# A nanobody against an Alphaproteobacteria toxin

The target was a toxin from Alphaproteobacteria: MSEYRLTQDADDDLLKLFLYGFETFGLAQAEAYRQDMTRCFQLLADNPRLGRKADEFAPGARRHEHANHVIFYDEQRDGVLIIGIVHERSLRRLGGAKTDR

The starting nanobody, numbered sequentially along its chain, was: EVQLVESGGRLVRTGGSLRLSCAASGFTNISGFMGWFRQAPGKEREVVAAISVSNGFKWHADFVKGRFTISRDNAKNTVYLQMNSLKPEDTAVYYCAAWDLLEVSDSDGKVEYWGQGTQVTVSS

Predicted structure:
């Protein structure tokens, strides 16, 4: 049984990206992107080692690229813990574990 | 089964204040948000404010920042929108909504729920 959970920071990231998409592209596109993101969380839960090691972000973390974002997560016994969702443009800047600009 | 009921919309003068309420029943979604959307005649629906169900994180659109404040009473399963310094351009039907941001729609479950709306009219 593979499950995913989000930290409070990742919950906030998901809410922010959904609302940004709604304001910028409209409800239909924001909902489609949110659903694709959630399907990606399940893919990672089913395949915890799919992402690359990302110890530079946080000790023991992994990262996986999905569309215009990078998902950071920890492996768990029964899946994954999503610890951050960061837009790829934001990652071009050296900000450490989790940065919003 | 799931119901969102807005209340509090009425006619107010420019500069006035109003508090909207949204009572939720029939679900215990904890992986998303509740929020307020509005639609003026001839315009697209736009998000006004949202509050995270899990941790209370609040978000407000730029056009209402400093004037509107979202809040939630978890014990009553109720979300509020305090609207201050109202302007004629705030005239719209205000909808309460709830979203399960972690649900995938390839199941038969719904991921979004909408209230019927409450009219807010701001006169000059």
């Amino acid at each position: 049984m593979s499950e995913y959970r989000l930290t409070q920071d990742a919950d906030d990231d998901l809410l922010k990206l959904f609302l940004y998409g709604f304001e910028t592209f409209g409800l239909a596109q924001a909902e489609a992107y949110r659903q694709d993101m959630t399907r990606c969380f399940q893919l990672l839960a089913d395949n915890p080692r799919l992402g690359r090691k990302a110890d530079e972000f946080a000790p023991g973390a992994r990262r996986h690229e999905h569309a215009n974002h990078v998902i950071f997560y920890d492996e768990q016994r029964d899946g994954v813990l999503i610890i951050g969702i960061v837009h790829e443009r934001s990652l071009r800047r050296l900000g450490g574990a989790k940065t919003d600009r | 089964e799931v119901q969102l009921v807005e209340s509090g919309g009425r006619l107010v003068r420019t500069g006035g204040s109003l508090r909207l309420s949204c009572a939720a029943s029939g679900f215990t979604n904890i992986s998303g948000f509740m929020g307020w959307f509005r639609q003026a005649p001839g315009k697209e629906r736009e998000v006004v404010a949202a509050i995270s169900v899990s941790n209370g994180f609040k978000w407000h659109a730029d056009f209402v920042k400093g004037r509107f404040t979202i809040s939630r009473d978890n014990a009553k399963n109720t979300v509020y929108l305090q609207m201050n310094s109202l302007k004629p351009e705030d005239t719209a039907v205000y909808y309460c909504a709830a979203w399960d941001l972690l649900e995938v729609s390839d199941s038969d479950g719904k991921v979004e729920y909408w209230g019927q709306g409450t009219q807010v009219t701001v006169s000059s």

All structures and outcomes here were computed, and none was measured experimentally.

## The CDR2 and CDR3 contacts

The first design made Phe57Gly/Trp99Met in the nanobody. Phe57 in CDR2 had rested against target Asp12, Leu15 and Lys16, while Trp99 in CDR3 had covered target Phe18 and Leu27 and hydrogen-bonded to Glu31. It ranked far lower than the start, which remained the current lead. No reliable pose emerged, possibly because two large aromatic surfaces went at once.

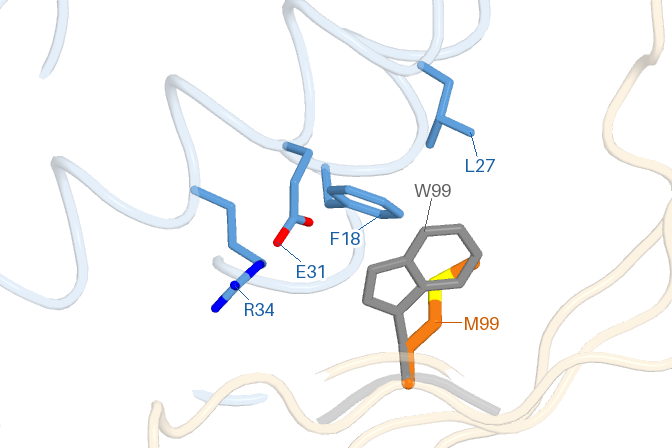
Trp99Met laid onto the earlier pose, with the old side chain gray, the new one orange, and target Phe18, Leu27, Glu31 and Arg34 blue. Dashes in these pictures mark polar contacts in a single prediction; the text follows the consensus of the predictions, so the two can differ.

Trp99Met/Ser105Glu/Val111Tyr changed the same tryptophan along with Ser105, which had hydrogen-bonded to target Gln35, and Val111, which had grazed target Glu31 and Arg34. Predicted affinity decreased sharply. The nanobody could not be placed with confidence, and no single substitution could be blamed.

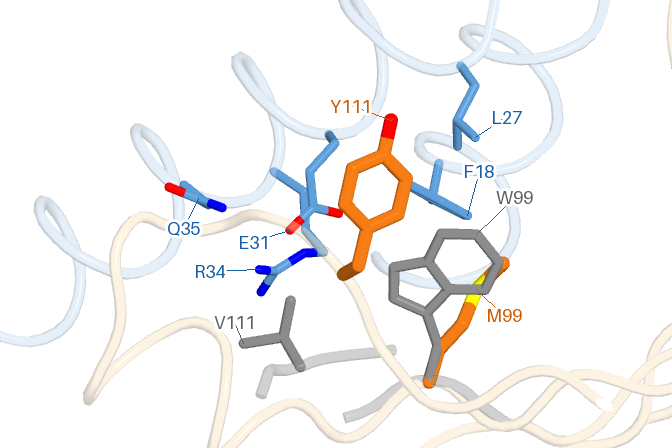
Trp99Met and Val111Tyr laid onto the earlier pose, with target Phe18, Leu27, Glu31 and Gln35.

Asn55Ile/Trp59Gln altered CDR2, where Asn55 had hydrogen-bonded to target Asp12 and Trp59 had lain against target Leu19 and Glu23. This design greatly underperformed the start in silico. Its placement was uncertain, but an isoleucine side chain cannot hydrogen-bond and glutamine offers little nonpolar surface, so either could have hurt.

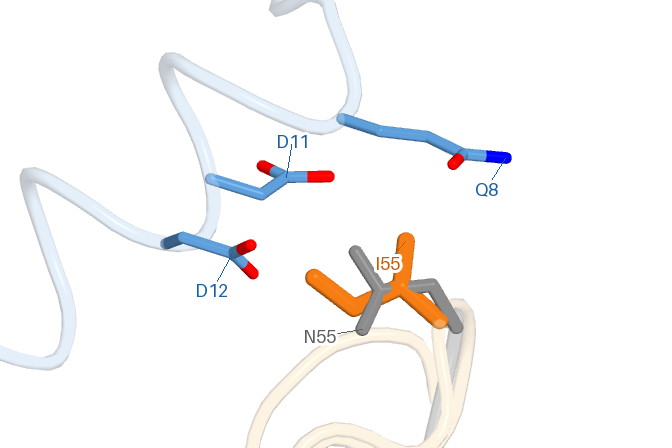
Asn55Ile overlaid on the earlier pose, with target Gln8, Asp11 and Asp12.

Ser31His/Phe57Gly/Val111Tyr combined two earlier substitutions with one in CDR1, where Ser31 had made no lasting target contact. It ranked far lower and gave no dependable complex. Losing the Phe57 ring was a plausible cause, though it was not isolated.

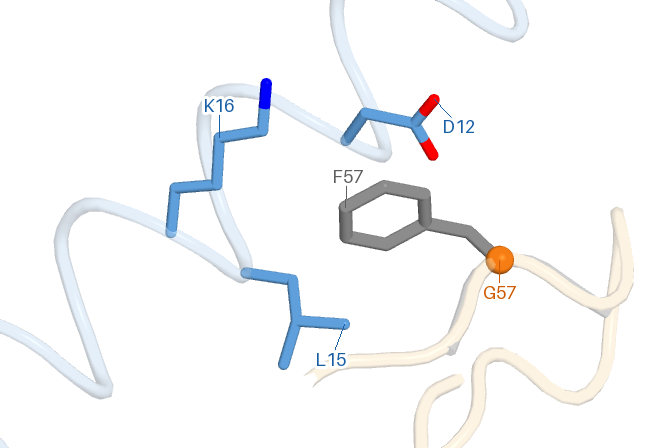
Phe57Gly overlaid on the earlier pose, with target Asp12, Leu15 and Lys16.

## The middle of CDR3 and CDR1

Ser105Gln/Asp106Tyr replaced the serine bonded to target Gln35 and an adjacent aspartate that had no regular target partner. A large decrease in predicted affinity followed. Without a trustworthy pose, the contacts offered no explanation.

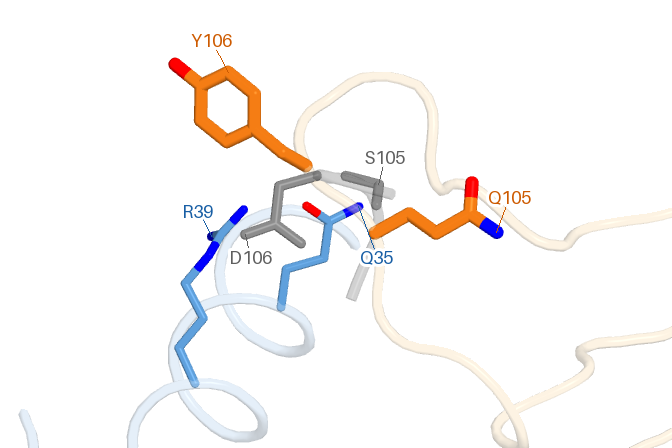
Ser105Gln/Asp106Tyr laid onto the earlier pose, with target Gln35 and Arg39.

Ser31His/Glu103Ala/Ser105Glu revisited both serines and removed Glu103, whose backbone had hydrogen-bonded to target Arg34. It outperformed the start in silico and became the current lead. His31 lay against target Asp11 and hydrogen-bonded to it. Ala103 only brushed target Arg34, Glu105 had no stable partner, and nanobody Phe57 lost its contact with target Leu15. A histidine donating a hydrogen bond to a carboxylate was an attractive explanation, but the three substitutions shared the credit.

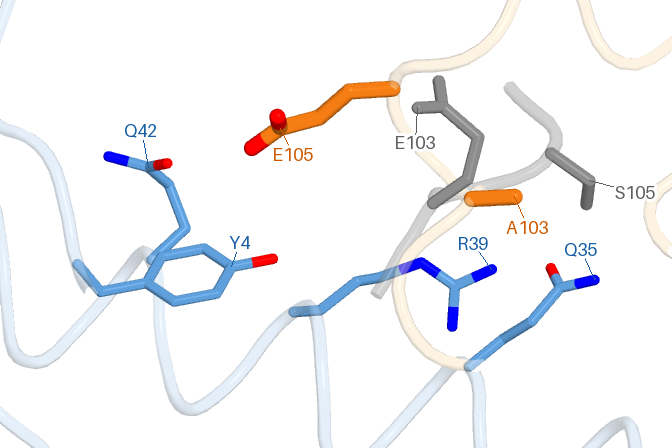
Glu103Ala and Ser105Glu, with target Tyr4, Gln35, Arg39 and Gln42.

On that background came Phe33Leu/Phe57Trp/Val104Ala. Phe33 in CDR1 had touched target Leu15, Phe18 and Leu19, Phe57 target Asp12 and Lys16, and Val104 target Gln35 and Thr38. The design ranked far lower than the current lead, with no convincing pose. Two smaller side chains may have left gaps, or the larger ring may have fitted poorly.

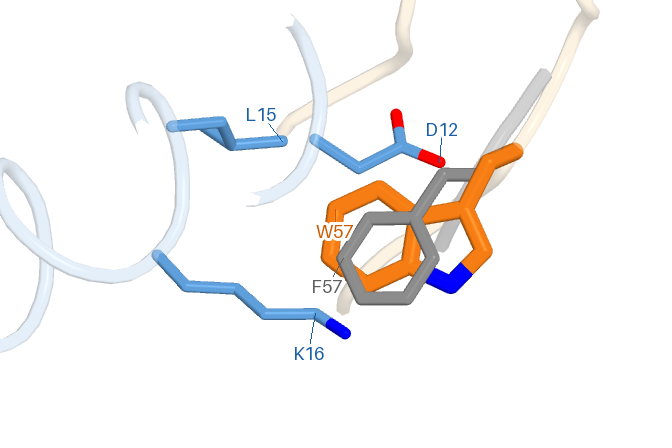
Phe57Trp, with target Asp12, Leu15 and Lys16.

## The CDR2 edge and the site around nanobody Leu101

Asn55Arg/Lys110Pro replaced an asparagine that had touched target Gln8 and bonded to Asp12, plus a CDR3 lysine without persistent target contacts. Predicted affinity increased, and both substitutions were carried forward. Arg55 stayed against target Gln8 and formed salt bridges with Asp9 and Asp12, while Pro110 remained unengaged. A positive charge probably suited this acidic stretch of helix, although proline might also have stiffened the loop.

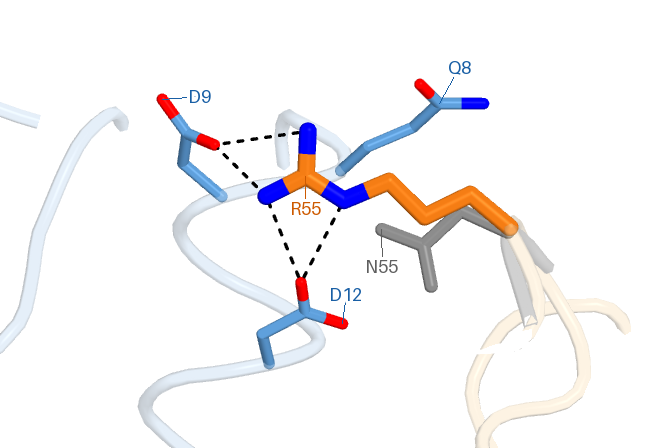
Asn55Arg, with target Gln8, Asp9 and Asp12.

Next was Leu101Ile/Val104Met in CDR3. Leu101 had nestled among target Leu14, Leu15, Phe18 and Arg34, with backbone hydrogen bonds to Arg34 and Thr38, and Val104 had touched target Thr38. The design underperformed the current lead in silico by a wide margin. Ile101 lost target Leu15 and the Thr38 bond, although Met104 added target Arg39 and nanobody Ala50 met target Leu19. Isoleucine branches closer to the backbone and perhaps fitted the leucine's site less well.

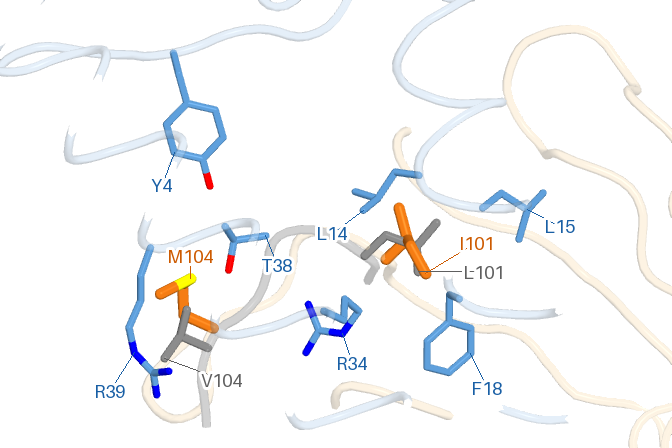
Leu101Ile/Val104Met, with target Leu14, Leu15, Phe18, Arg34, Thr38 and Arg39.

Ser52Met/Ser54Ala changed two CDR2 serines, the first skimming target Asp12 and Leu15 and the second target Asp11. Predicted affinity decreased greatly. The nanobody adopted a different pose, with Met52 against target Phe72 and Val86 and Ala54 just reaching target Asp9. The original arrangement may have lacked room for methionine.

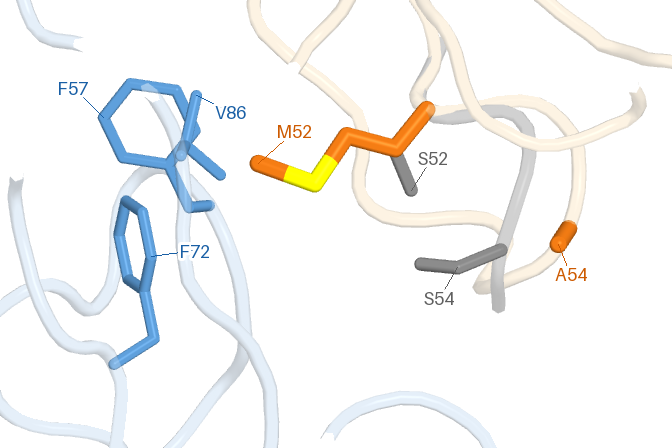
Ser52Met/Ser54Ala, with the old binder laid onto the new pose and the target's Phe57, Phe72 and Val86.

Ala50Leu/Leu101Gly enlarged a CDR2 alanine that had lightly touched target Leu15 and Leu19, and removed the leucine side chain from its hydrophobic site. It ranked far lower, and no pose was secure. A cavity at position 101 or crowding at position 50 could have been responsible.

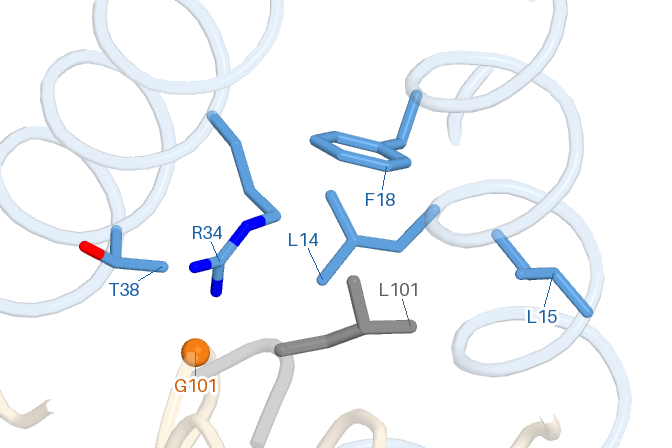
Leu101Gly, with target Leu14, Leu15, Phe18, Arg34 and Thr38.

His31Asn/Leu101Tyr put a ring in that site and replaced the histidine bonded to target Asp11. In silico it underperformed heavily, yielding no reliable complex. Tyrosine may have been the wrong shape, and asparagine may have fallen short of the aspartate.

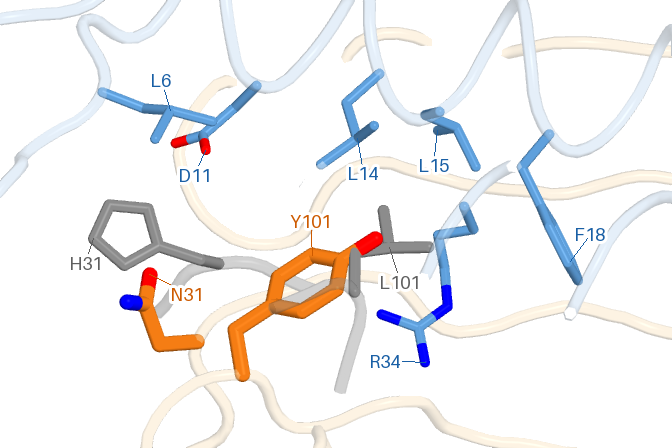
His31Asn/Leu101Tyr laid onto the earlier pose, with target Asp11, Leu14, Leu15 and Phe18.

Phe57Asp/Leu101Met exchanged the same leucine and the ring lying on target Asp12 and Lys16. Predicted affinity decreased steeply, and the placement was unresolved. Aspartate could have been repelled by target Asp12, while flexible methionine may not have reproduced leucine's fit.

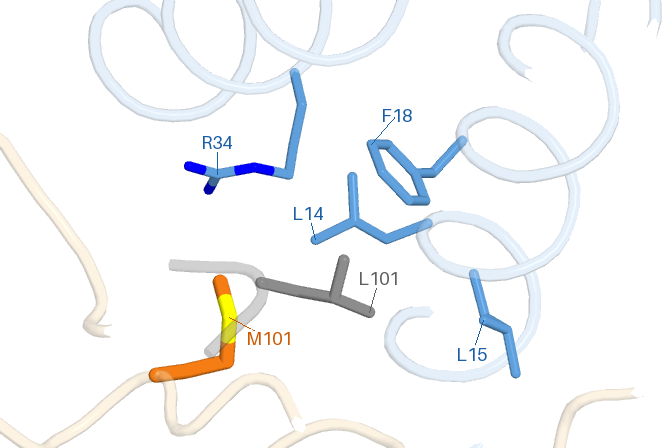
Leu101Met overlaid on the earlier pose, with target Leu14, Leu15, Phe18 and Arg34.

Phe57His/Ala103Val kept a ring at position 57 and enlarged Ala103, whose backbone bonded to target Arg34 in the current lead. This design ranked far lower. Both new residues retained their predecessors' contacts, which therefore did not explain the drop.

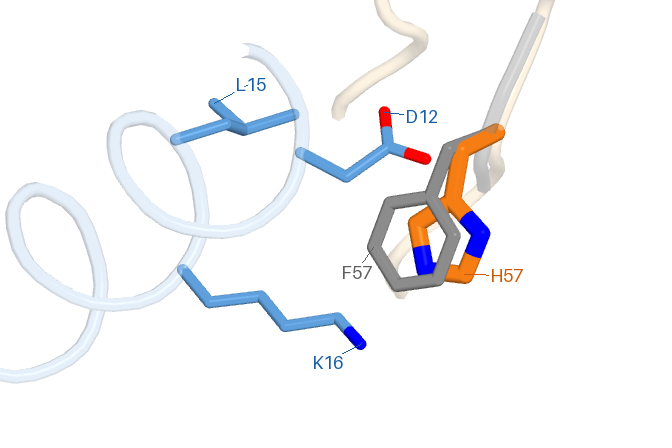
Phe57His, with target Asp12, Leu15 and Lys16.

## CDR3 along target Leu27 to Arg39

Val104Thr/Val111Tyr replaced one valine resting on target Thr38 and another that had scarcely reached target Glu31, Arg34 and Gln35. It ranked higher and became the current lead. Thr104 contacted target Gln35, Thr38 and Arg39, while Tyr111 leaned on target Glu31 and hydrogen-bonded to Gln35. Hydroxyl-bearing side chains plausibly suited this polar helical face. Val111Tyr had also appeared in two much lower-ranked designs, suggesting that its companions or background mattered.

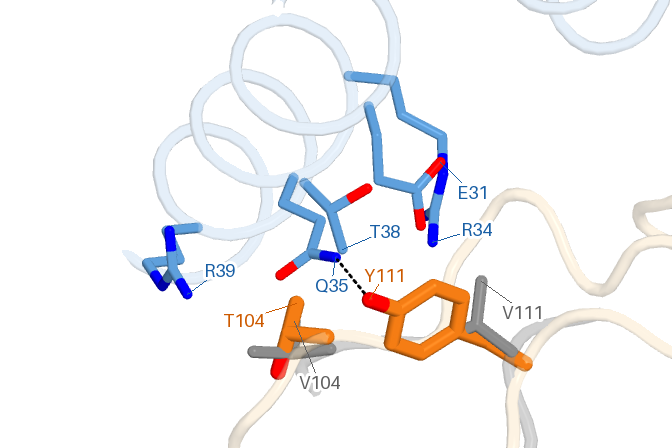
Val104Thr/Val111Tyr, with target Glu31, Arg34, Gln35, Thr38 and Arg39.

Trp99Met/Glu112Leu removed the tryptophan bonded to target Glu31 and a glutamate that had sat near that same negative charge. Predicted affinity was essentially unchanged, so the current lead stayed. Met99 touched target Phe18 and Arg34, Leu112 took over target Leu27, and framework Val47 gained target Glu23. Nanobody Leu101 lost its bond to target Thr38, Leu102 its packing there, and Thr104 its contact with target Gln35. Relieved repulsion and new packing may have offset the losses.

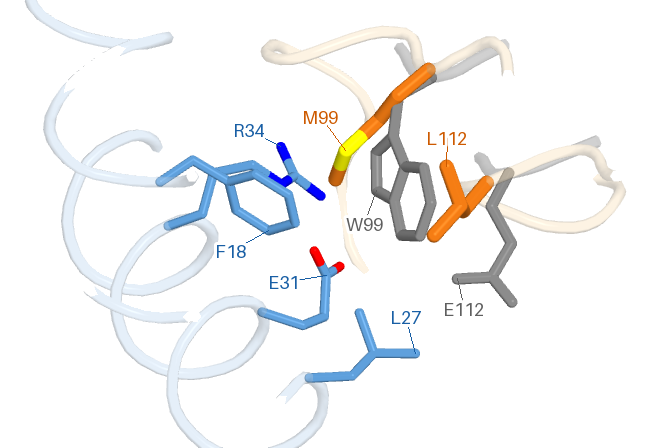
Trp99Met/Glu112Leu, with target Phe18, Leu27, Glu31 and Arg34.

Met34Ile/Arg55Asn/Trp99Met changed that tryptophan, the arginine paired with target Asp9 and Asp12, and a CDR1 methionine with no sustained target contact. It ranked lower than the current lead. Asn55 made a hydrogen bond to target Asp12 in place of the salt bridges, and Met99 kept target Phe18 and Leu27 without bonding to Glu31. The same target Thr38 and Gln35 contacts disappeared as in the preceding design, despite added packing at target Leu19 and Glu23. The missing polar interactions probably contributed.

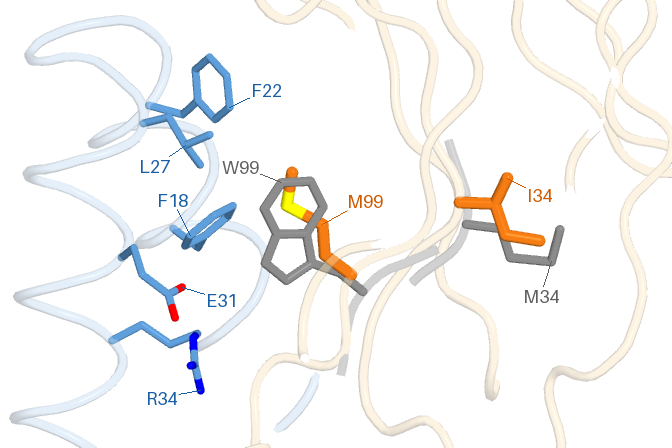
Trp99Met and Met34Ile, with target Phe18, Phe22, Leu27, Glu31 and Arg34.

## The whole interface

The best design carried Ser31His/Asn55Arg/Glu103Ala/Val104Thr/Ser105Glu/Lys110Pro/Val111Tyr and ranked far higher than the start, with a moderately confident predicted interface.

Its sequence was: EVQLVESGGRLVRTGGSLRLSCAASGFTNIHGFMGWFRQAPGKEREVVAAISVSRGFKWHADFVKGRFTISRDNAKNTVYLQMNSLKPEDTAVYYCAAWDLLATEDSDGPYEYWGQGTQVTVSS

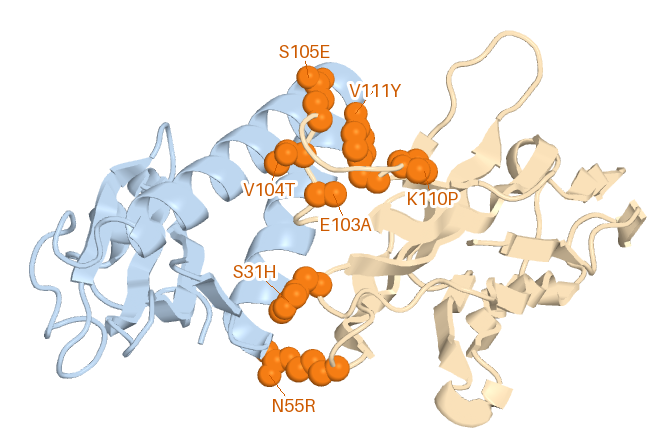
The final complex, with the target pale blue, the binder pale orange and side chains differing from the start as orange spheres.

The predictions favored a hydrophobic, largely aromatic center. Nanobody Phe33, Trp59, Trp99 and Leu101 together covered target Leu14, Leu15, Phe18, Leu19 and Leu27. Framework Phe37 and Val47 met target Phe22, Leu102 reached target Tyr4, Leu6, Thr38 and Phe41, and Phe57 lay across target Asp12 and Lys16.

Around that center they favored polar complementarity: histidine at nanobody position 31 and arginine at 55 against the target's aspartates, and threonine at 104 and tyrosine at 111 around target Gln35. Each arrived with other substitutions, so its individual value remained an inference.

The predictions argued against replacing nanobody Phe57 or Leu101, even conservatively, since every design that did so ranked far lower, though always with other changes. Designs with more bulk at 50 or 52, or without the ring at 33 or 59, were likewise disfavored. Methionine at 99 broke even only alongside leucine at 112.